Scientist: The starting design is a nanobody against a TIGR03792 family protein from Bacillota, possibly just one domain of it.

Target: MRSSQAIESMATLLYERRITMLNTILENVNYPIEHLVFQLDDSSKVNEFIRLDEAIWTYELSQYDGFLSKEVWVNANVPGEVHTLLIWKTMEEWKSIPLEKLKEIDQRFMATFGSPFRIVRRIHKENNHGLYKVRMTVKVD

Starting nanobody: EVQLVESGGGLVQAGESLRLSCAASGSTLRDGTWGWYRQPPGKQREGVAAITADDYAWYAESVKGRFAISKANAKNTVYLQMNSLRPEDTAVYYCKVLDSFRSYWGQGTQVTVSS

Backbone model:
């Protein structure tokens, strides 16, 4: 009993230590990503959508130290599909933005754009906030 | 070493107008999005207006129809025309420019609207 129980207790402690260490690493890993996929009902409005996204969303988010970068992609094979990929400094700084502020920005965007669209995927949420940017290589000539 | 310098603030009475200017030195930010924030006394900073490189403009609901943002690309300058000013427009107004992955802030200019 004691040796078998001690082995099981030690394995449990080692597992819990590894889970704690993994969680600490994940909490300290910088650059969580936010990846949204939009579908516009009117694909002719893509340029307007992107301009307003810059003037309202990107401009407002860039006031926070936790906002690091944003890329906007279009899909040449699916008219009206737009991707936004944001890189945040840390999960804590990302989630510290007041929800009321995010709702206000969203309402201003939707009212100004005035054309229907849907978020068809929230890739970061589909992955339980487990996606982090750990490396980027940029060639600069 | 880009610097943003705001000017045009001051003390005015309700109903009057002011024009704020924000000039960039050290580099041209022609492809950036320019705009204004304000911080009222004892309140959180709030966005006021922004304009993209291709002149697409946005305004906070509280200033829509009274304020107008514009650019003079040749002068590397953005303007905020503030008409029909109200006491609740009293704030420090900050210029901000977002260019690619960088943002730049001015030091702020005080606008005080007395009733």

How does it sit?

Colleague: Every structure and outcome here is computed, not measured. Numbering runs sequentially along each chain, without an antibody scheme. The nanobody lies against a helical patch, surrounding the target's Tyr59 with Thr33 and Gly35 of CDR1, framework Tyr37, Ala50 of CDR2, and Lys96 and Leu98 of CDR3. CDR2 also reaches the target's Arg51, Leu52 and Ile56.

Scientist: What do the nanobody mutations Gly35→Pro, Val97→Leu and Phe101→Leu do?

Colleague: The modelled interface deteriorates sharply, and no reliable binding arrangement emerges. Gly35 hydrogen-bonds through its backbone to the target's Tyr59, and proline, lacking an amide hydrogen, may disrupt that. In CDR3, Val97 only grazes Tyr59 and Phe101 has no consistent contact.

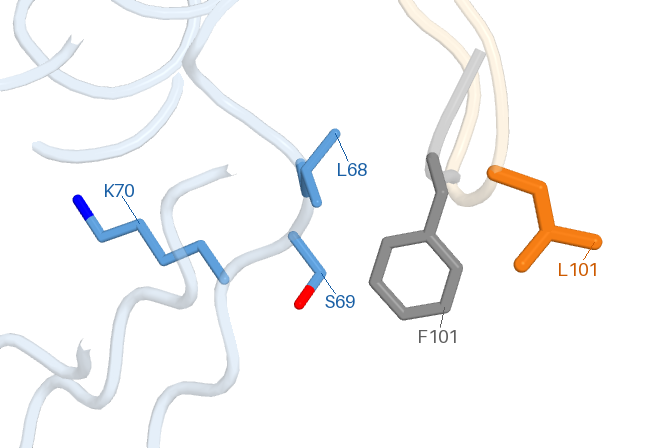
Phe101→Leu overlaid on the starting pose near target Leu68, Ser69 and Lys70, with the old side chain gray, the new one orange and target residues blue. Dashes in these pictures mark polar contacts in a single prediction; the text goes by what most predictions agree on, which may be fewer bonds.

Scientist: And Thr33→Pro, Tyr56→His and Lys96→His?

Colleague: This variant is a far poorer predicted binder, with no dependable placement. Thr33 hydrogen-bonds to the target's Glu54, Tyr56 to its Glu48, and Lys96 to its Ser62 and Tyr59 backbone. Histidine may lack lysine's reach, but all three mutations put bonds at risk.

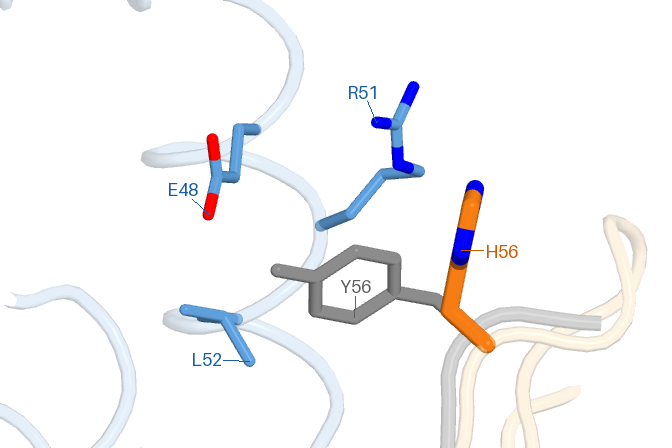
Tyr56→His overlaid on the starting pose, with target Glu48, Arg51 and Leu52.

Scientist: What about Thr52→Ser with Ala53→Gly, in CDR2?

Colleague: The modelled interface improves, and this variant becomes the template for further mutations. Ser52 only brushes the target's Ala55, where threonine rested against it, and position 53 makes no lasting contact either way. Nanobody Trp58 gains contact with the target's Glu60, while Tyr37 loses its bond to the Tyr59 backbone. Smaller residues may let the loop settle differently.

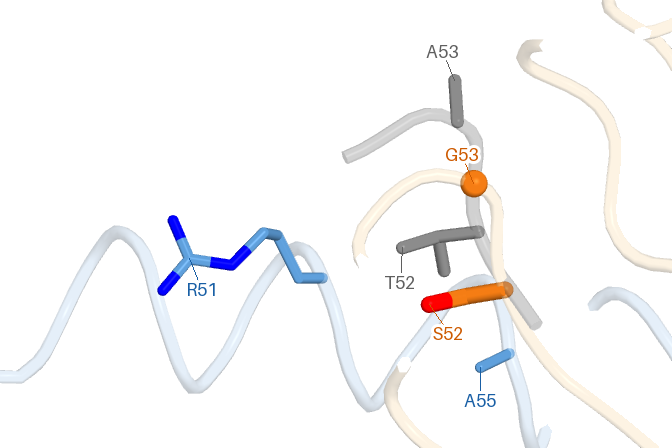
Thr52→Ser and Ala53→Gly, with target Arg51 and Ala55.

Scientist: How do Thr33→Tyr and Ala50→Glu fare?

Colleague: They are predicted to be severely damaging, leaving the nanobody without a convincing position. Both original residues are small and lie against the target's Tyr59. A large ring could crowd that spot, and a buried carboxylate would be costly.

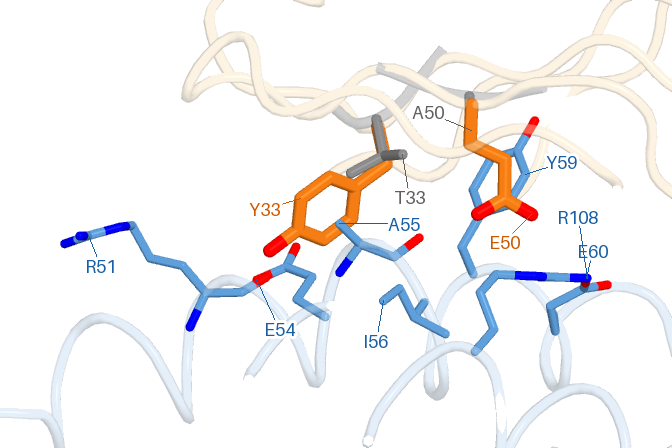
Thr33→Tyr and Ala50→Glu overlaid on the template pose, with target residues including Ala55, Tyr59 and Glu60.

Scientist: Thr33→Trp with Trp58→Tyr?

Colleague: Expect a much weaker binder, with no trustworthy complex. Trp58 spans the target's Ile56, Tyr59, Glu60 and Arg108 and hydrogen-bonds to its Ala55 backbone. Tyrosine offers less surface, while tryptophan at 33 may be too bulky beside Tyr59.

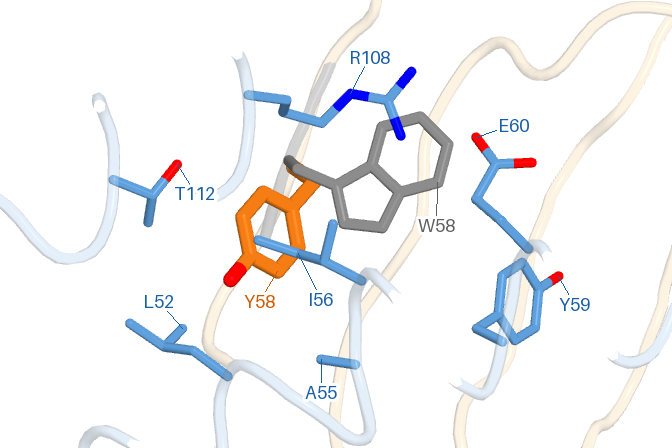
Trp58→Tyr overlaid on the template pose, with target residues including Ile56, Tyr59 and Arg108.

Scientist: What happens with Ser52→Gly, Asp54→Tyr and Tyr56→Ser?

Colleague: The combination is computed to be highly unfavorable, and the binding mode becomes uncertain. Ser52 has little contact to lose, but Asp54 forms a salt bridge with the target's Arg51, and Tyr56 covers its Leu52. Removing both the charge and that ring plausibly loosens CDR2.

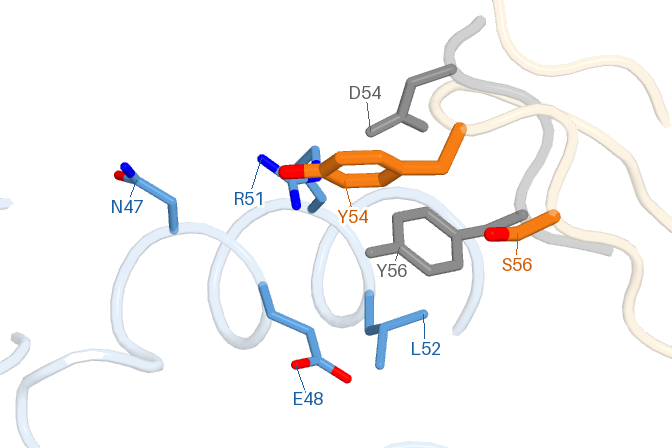
Asp54→Tyr and Tyr56→Ser overlaid on the template pose, with target Asn47, Glu48, Arg51 and Leu52.

Scientist: And Gly35→Ile, Trp58→Thr and Lys96→Leu?

Colleague: The modelled interface deteriorates badly, with no credible docking. All three original residues touch the target's Tyr59. Isoleucine adds bulk where there was no side chain, threonine gives up tryptophan's broad face, and leucine cannot make lysine's side-chain hydrogen bonds. Any of these could be responsible.

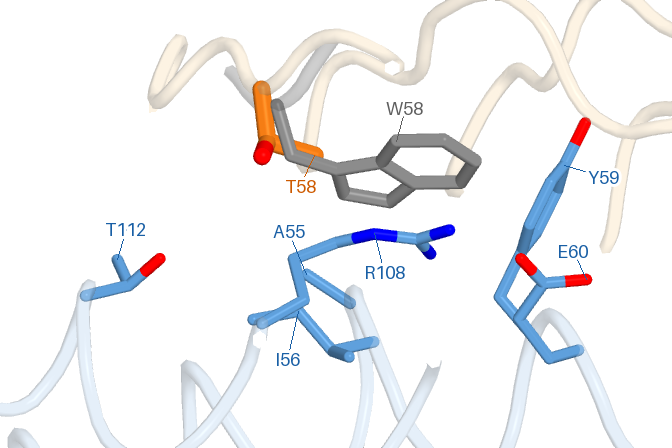
Trp58→Thr overlaid on the template pose, with target residues including Ile56, Tyr59 and Arg108.

Scientist: What about Asp54→Glu, Tyr56→Phe and Phe101→Leu?

Colleague: This is a better predicted binder and takes over as the template. Glu54 keeps the salt bridge to the target's Arg51. Where Tyr56 touched only Leu52, Phe56 also reaches the target's Ala55, Ile56 and Thr112, while Leu101 has no regular contact. Without the hydroxyl, the ring may nestle further into this largely nonpolar patch, though no variant isolates that mutation.

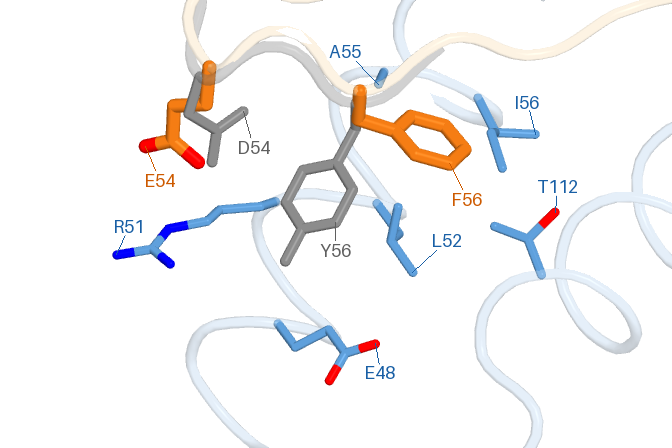
Tyr56→Phe and Asp54→Glu, with target residues including Arg51, Leu52, Ile56 and Thr112.

Scientist: How about Ser52→Met with Lys96→Trp?

Colleague: The pair is predicted to be very damaging, and no clear arrangement survives. A rigid indole probably cannot reproduce the bonds that slender Lys96 makes to the target's Ser62 and Tyr59 backbone. Methionine also adds length where serine just skims the target's Ala55.

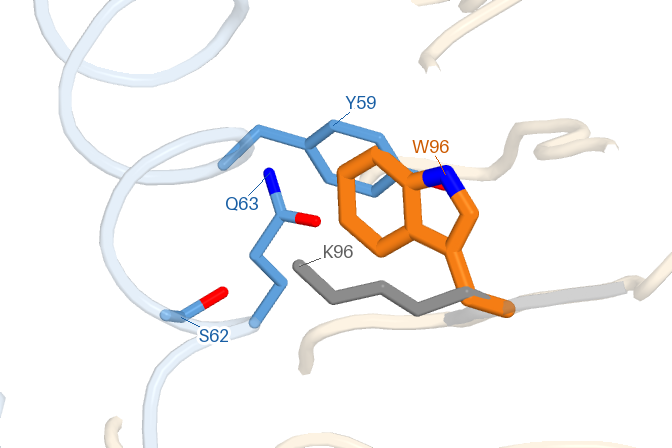
Lys96→Trp overlaid on the template pose, with target Tyr59, Ser62 and Gln63.

Scientist: Ser52→Tyr with Trp58→Tyr?

Colleague: This variant is expected to be a weaker binder. Tyr52 gains packing against the target's Ala55 and Ile56, but Tyr58 retains only Arg108 of tryptophan's partners. The nanobody's Glu54 also loses its salt bridge, and Leu98 its contact with the target's Ser62. The new packing apparently does not repay those losses. Still, Tyr58 permits a defined complex here, which casts suspicion on Trp33 in the earlier pairing.

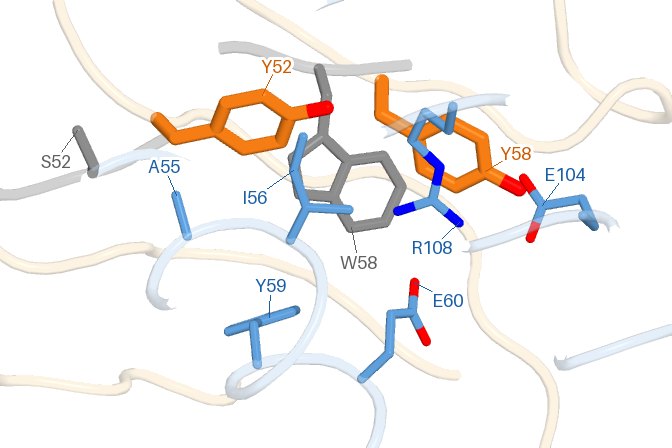
Trp58→Tyr and Ser52→Tyr, with target residues including Ala55, Ile56 and Arg108.

Scientist: What do Trp34→Thr, Phe56→Thr and Leu98→Lys do?

Colleague: They are computed to be strongly unfavorable, with no settled placement. Threonine likely cannot cover Phe56's patch, and lysine brings charge where Leu98 lies against the target's Thr58, Tyr59 and Ser62. Trp34 hardly meets the target but may support the nanobody's fold.

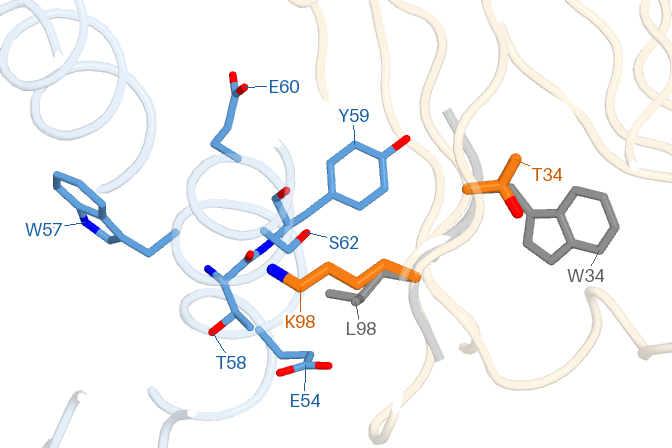
Leu98→Lys and Trp34→Thr overlaid on the template pose, with target residues including Thr58, Tyr59 and Ser62.

Scientist: And Gly35→Tyr, Trp58→Glu and Lys96→Tyr?

Colleague: The result is a far poorer predicted binder that cannot be positioned reliably. Two new rings may crowd the target's Tyr59, to which Gly35 and Lys96 both hydrogen-bond. Glutamate at 58 could pair with the target's Arg108, but would sacrifice packing and approach its like-charged Glu60.

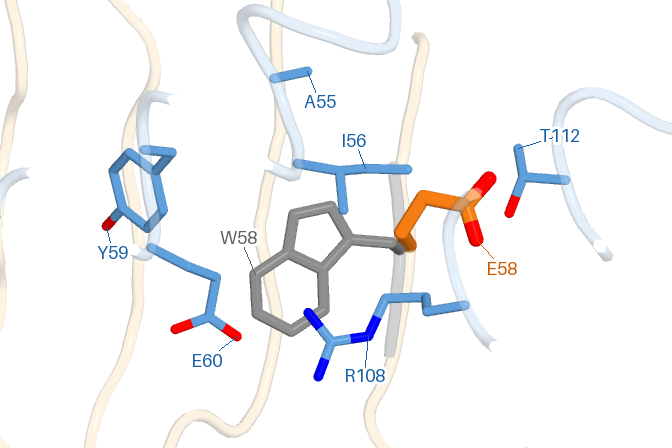
Trp58→Glu overlaid on the template pose, with target residues including Ile56, Glu60 and Arg108.

Scientist: What about Thr33→Val, Glu54→Asp and Phe56→Tyr?

Colleague: The modelled interface deteriorates drastically, and the pose becomes doubtful. Tyrosine returns a hydroxyl to the patch around the target's Leu52, aspartate shortens the reach to Arg51, and valine removes a hydroxyl beside Tyr59. Yet Asp54 and Tyr56 both served in earlier templates, so the contacts don't explain a drop this large.

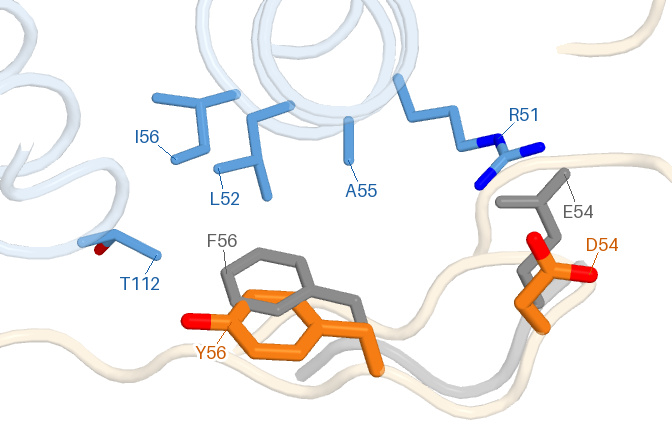
Phe56→Tyr and Glu54→Asp overlaid on the template pose, with target residues including Arg51, Leu52 and Ile56.

Scientist: Gly35→Ile with Leu98→Val?

Colleague: A much weaker binder is expected, again without a believable complex. Valine shortens the side chain lying across the target's Thr58, Tyr59 and Ser62. Every Gly35 replacement so far accompanies a large drop, suggesting little room beside Tyr59, although none comes alone.

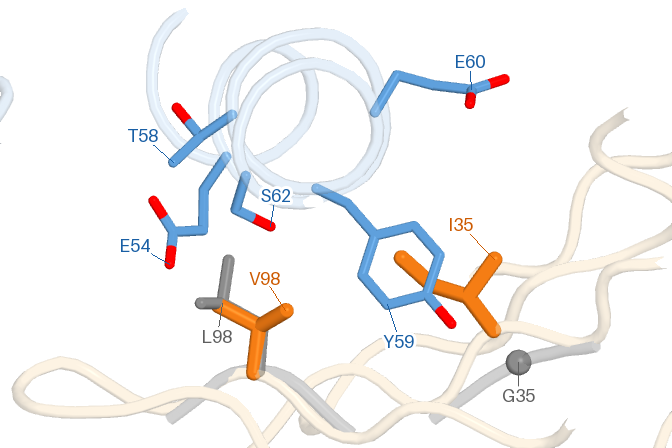
Leu98→Val and Gly35→Ile overlaid on the template pose, with target residues including Thr58, Tyr59 and Ser62.

Scientist: How do Thr33→Val and Ser103→Asn fare?

Colleague: They are predicted to be tolerated, with essentially no change, so the template stays. Val33, similar in size to threonine, keeps the target's Ala55 and Tyr59 and adds its Glu54. In CDR3, Asn103 hydrogen-bonds to the backbone of the target's Ser62, which serine only grazed. The nanobody's Glu54 releases Arg51, but its Asp55 takes over the salt bridge and Ser52 adds a backbone bond there. Gains and losses seem to balance, and Val33 alone is unlikely to explain the earlier drop.

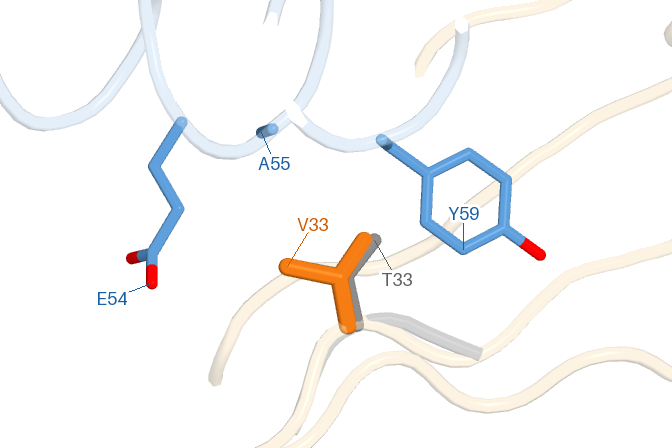
Thr33→Val, with target Glu54, Ala55 and Tyr59.

Scientist: And Gly35→Leu, Glu54→Trp and Trp58→Lys?

Colleague: This set is computed to be deeply unfavorable, and no definite binding mode remains. Leucine may crowd the target's Tyr59, tryptophan cannot form a salt bridge with Arg51, and lysine replaces a broad ring with a positive charge near Arg108.

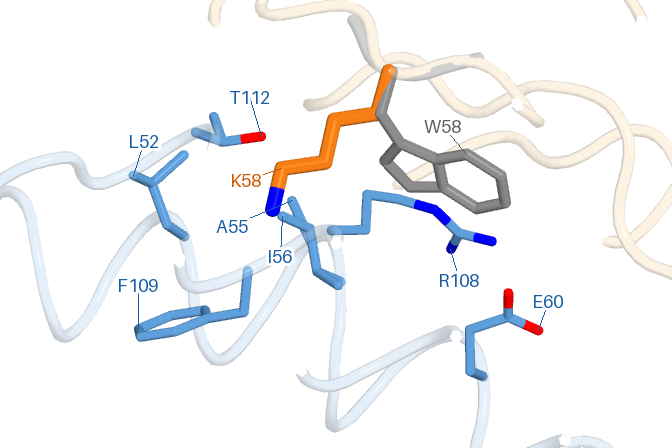
Trp58→Lys overlaid on the template pose, with target residues including Ile56, Glu60 and Arg108.

Scientist: What about Glu54→Asp, Leu98→Ala and Ser103→Met?

Colleague: This is a much poorer predicted binder, though it still adopts a defined position. Asp54 keeps the salt bridge to the target's Arg51, and Met103 rests on its Ser62. Ala98, however, touches only Tyr59, losing Thr58 and Ser62, while nanobody Trp58 trades packing on Glu60 for Ala55. The lost leucine surface is the likeliest cause, though it isn't isolated.

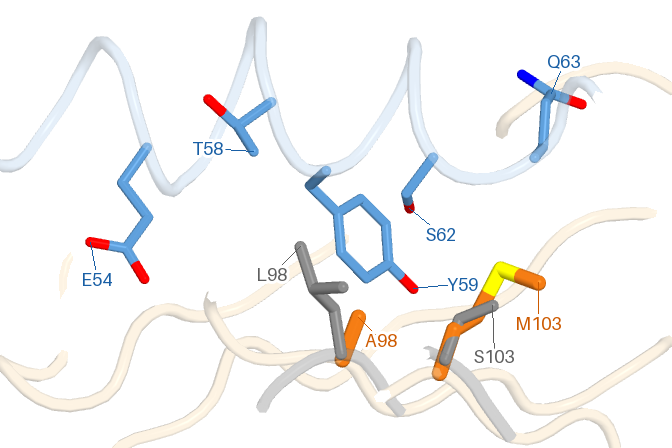
Leu98→Ala and Ser103→Met, with target residues including Thr58, Tyr59 and Ser62.

Scientist: Which design comes out best overall?

Colleague: The template carrying Thr52→Ser, Ala53→Gly, Asp54→Glu, Tyr56→Phe and Phe101→Leu. It is a far better predicted binder than the start, although confidence in its interface is only moderate.

Final nanobody: EVQLVESGGGLVQAGESLRLSCAASGSTLRDGTWGWYRQPPGKQREGVAAISGEDFAWYAESVKGRFAISKANAKNTVYLQMNSLRPEDTAVYYCKVLDSLRSYWGQGTQVTVSS

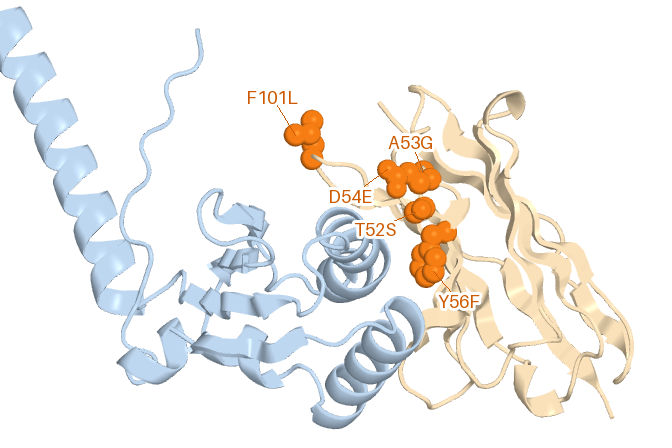
The final complex, with the target pale blue, the nanobody pale orange and side chains differing from the start as orange spheres.

Scientist: So what does this target want from a binder?

Colleague: The predictions favor a close fit around the target's Tyr59: glycine at nanobody position 35, small residues at 33 and 50, Lys96 for hydrogen bonds and Leu98 for packing. Framework Tyr37 bonds to the target's Glu60, while Arg45 and Trp105 meet its Gln63. In CDR2, they favor a compact Ser52 and Gly53, an acidic side chain facing Arg51, phenylalanine at 56 over Leu52 and Ile56, and tryptophan at 58 stretching toward Arg108.

Since the mutations come in groups, individual preferences remain inferences. On that basis, avoid bulk or proline at 33 and 35, replacing Lys96, and shrinking or charging the side chains at 56, 58 and 98.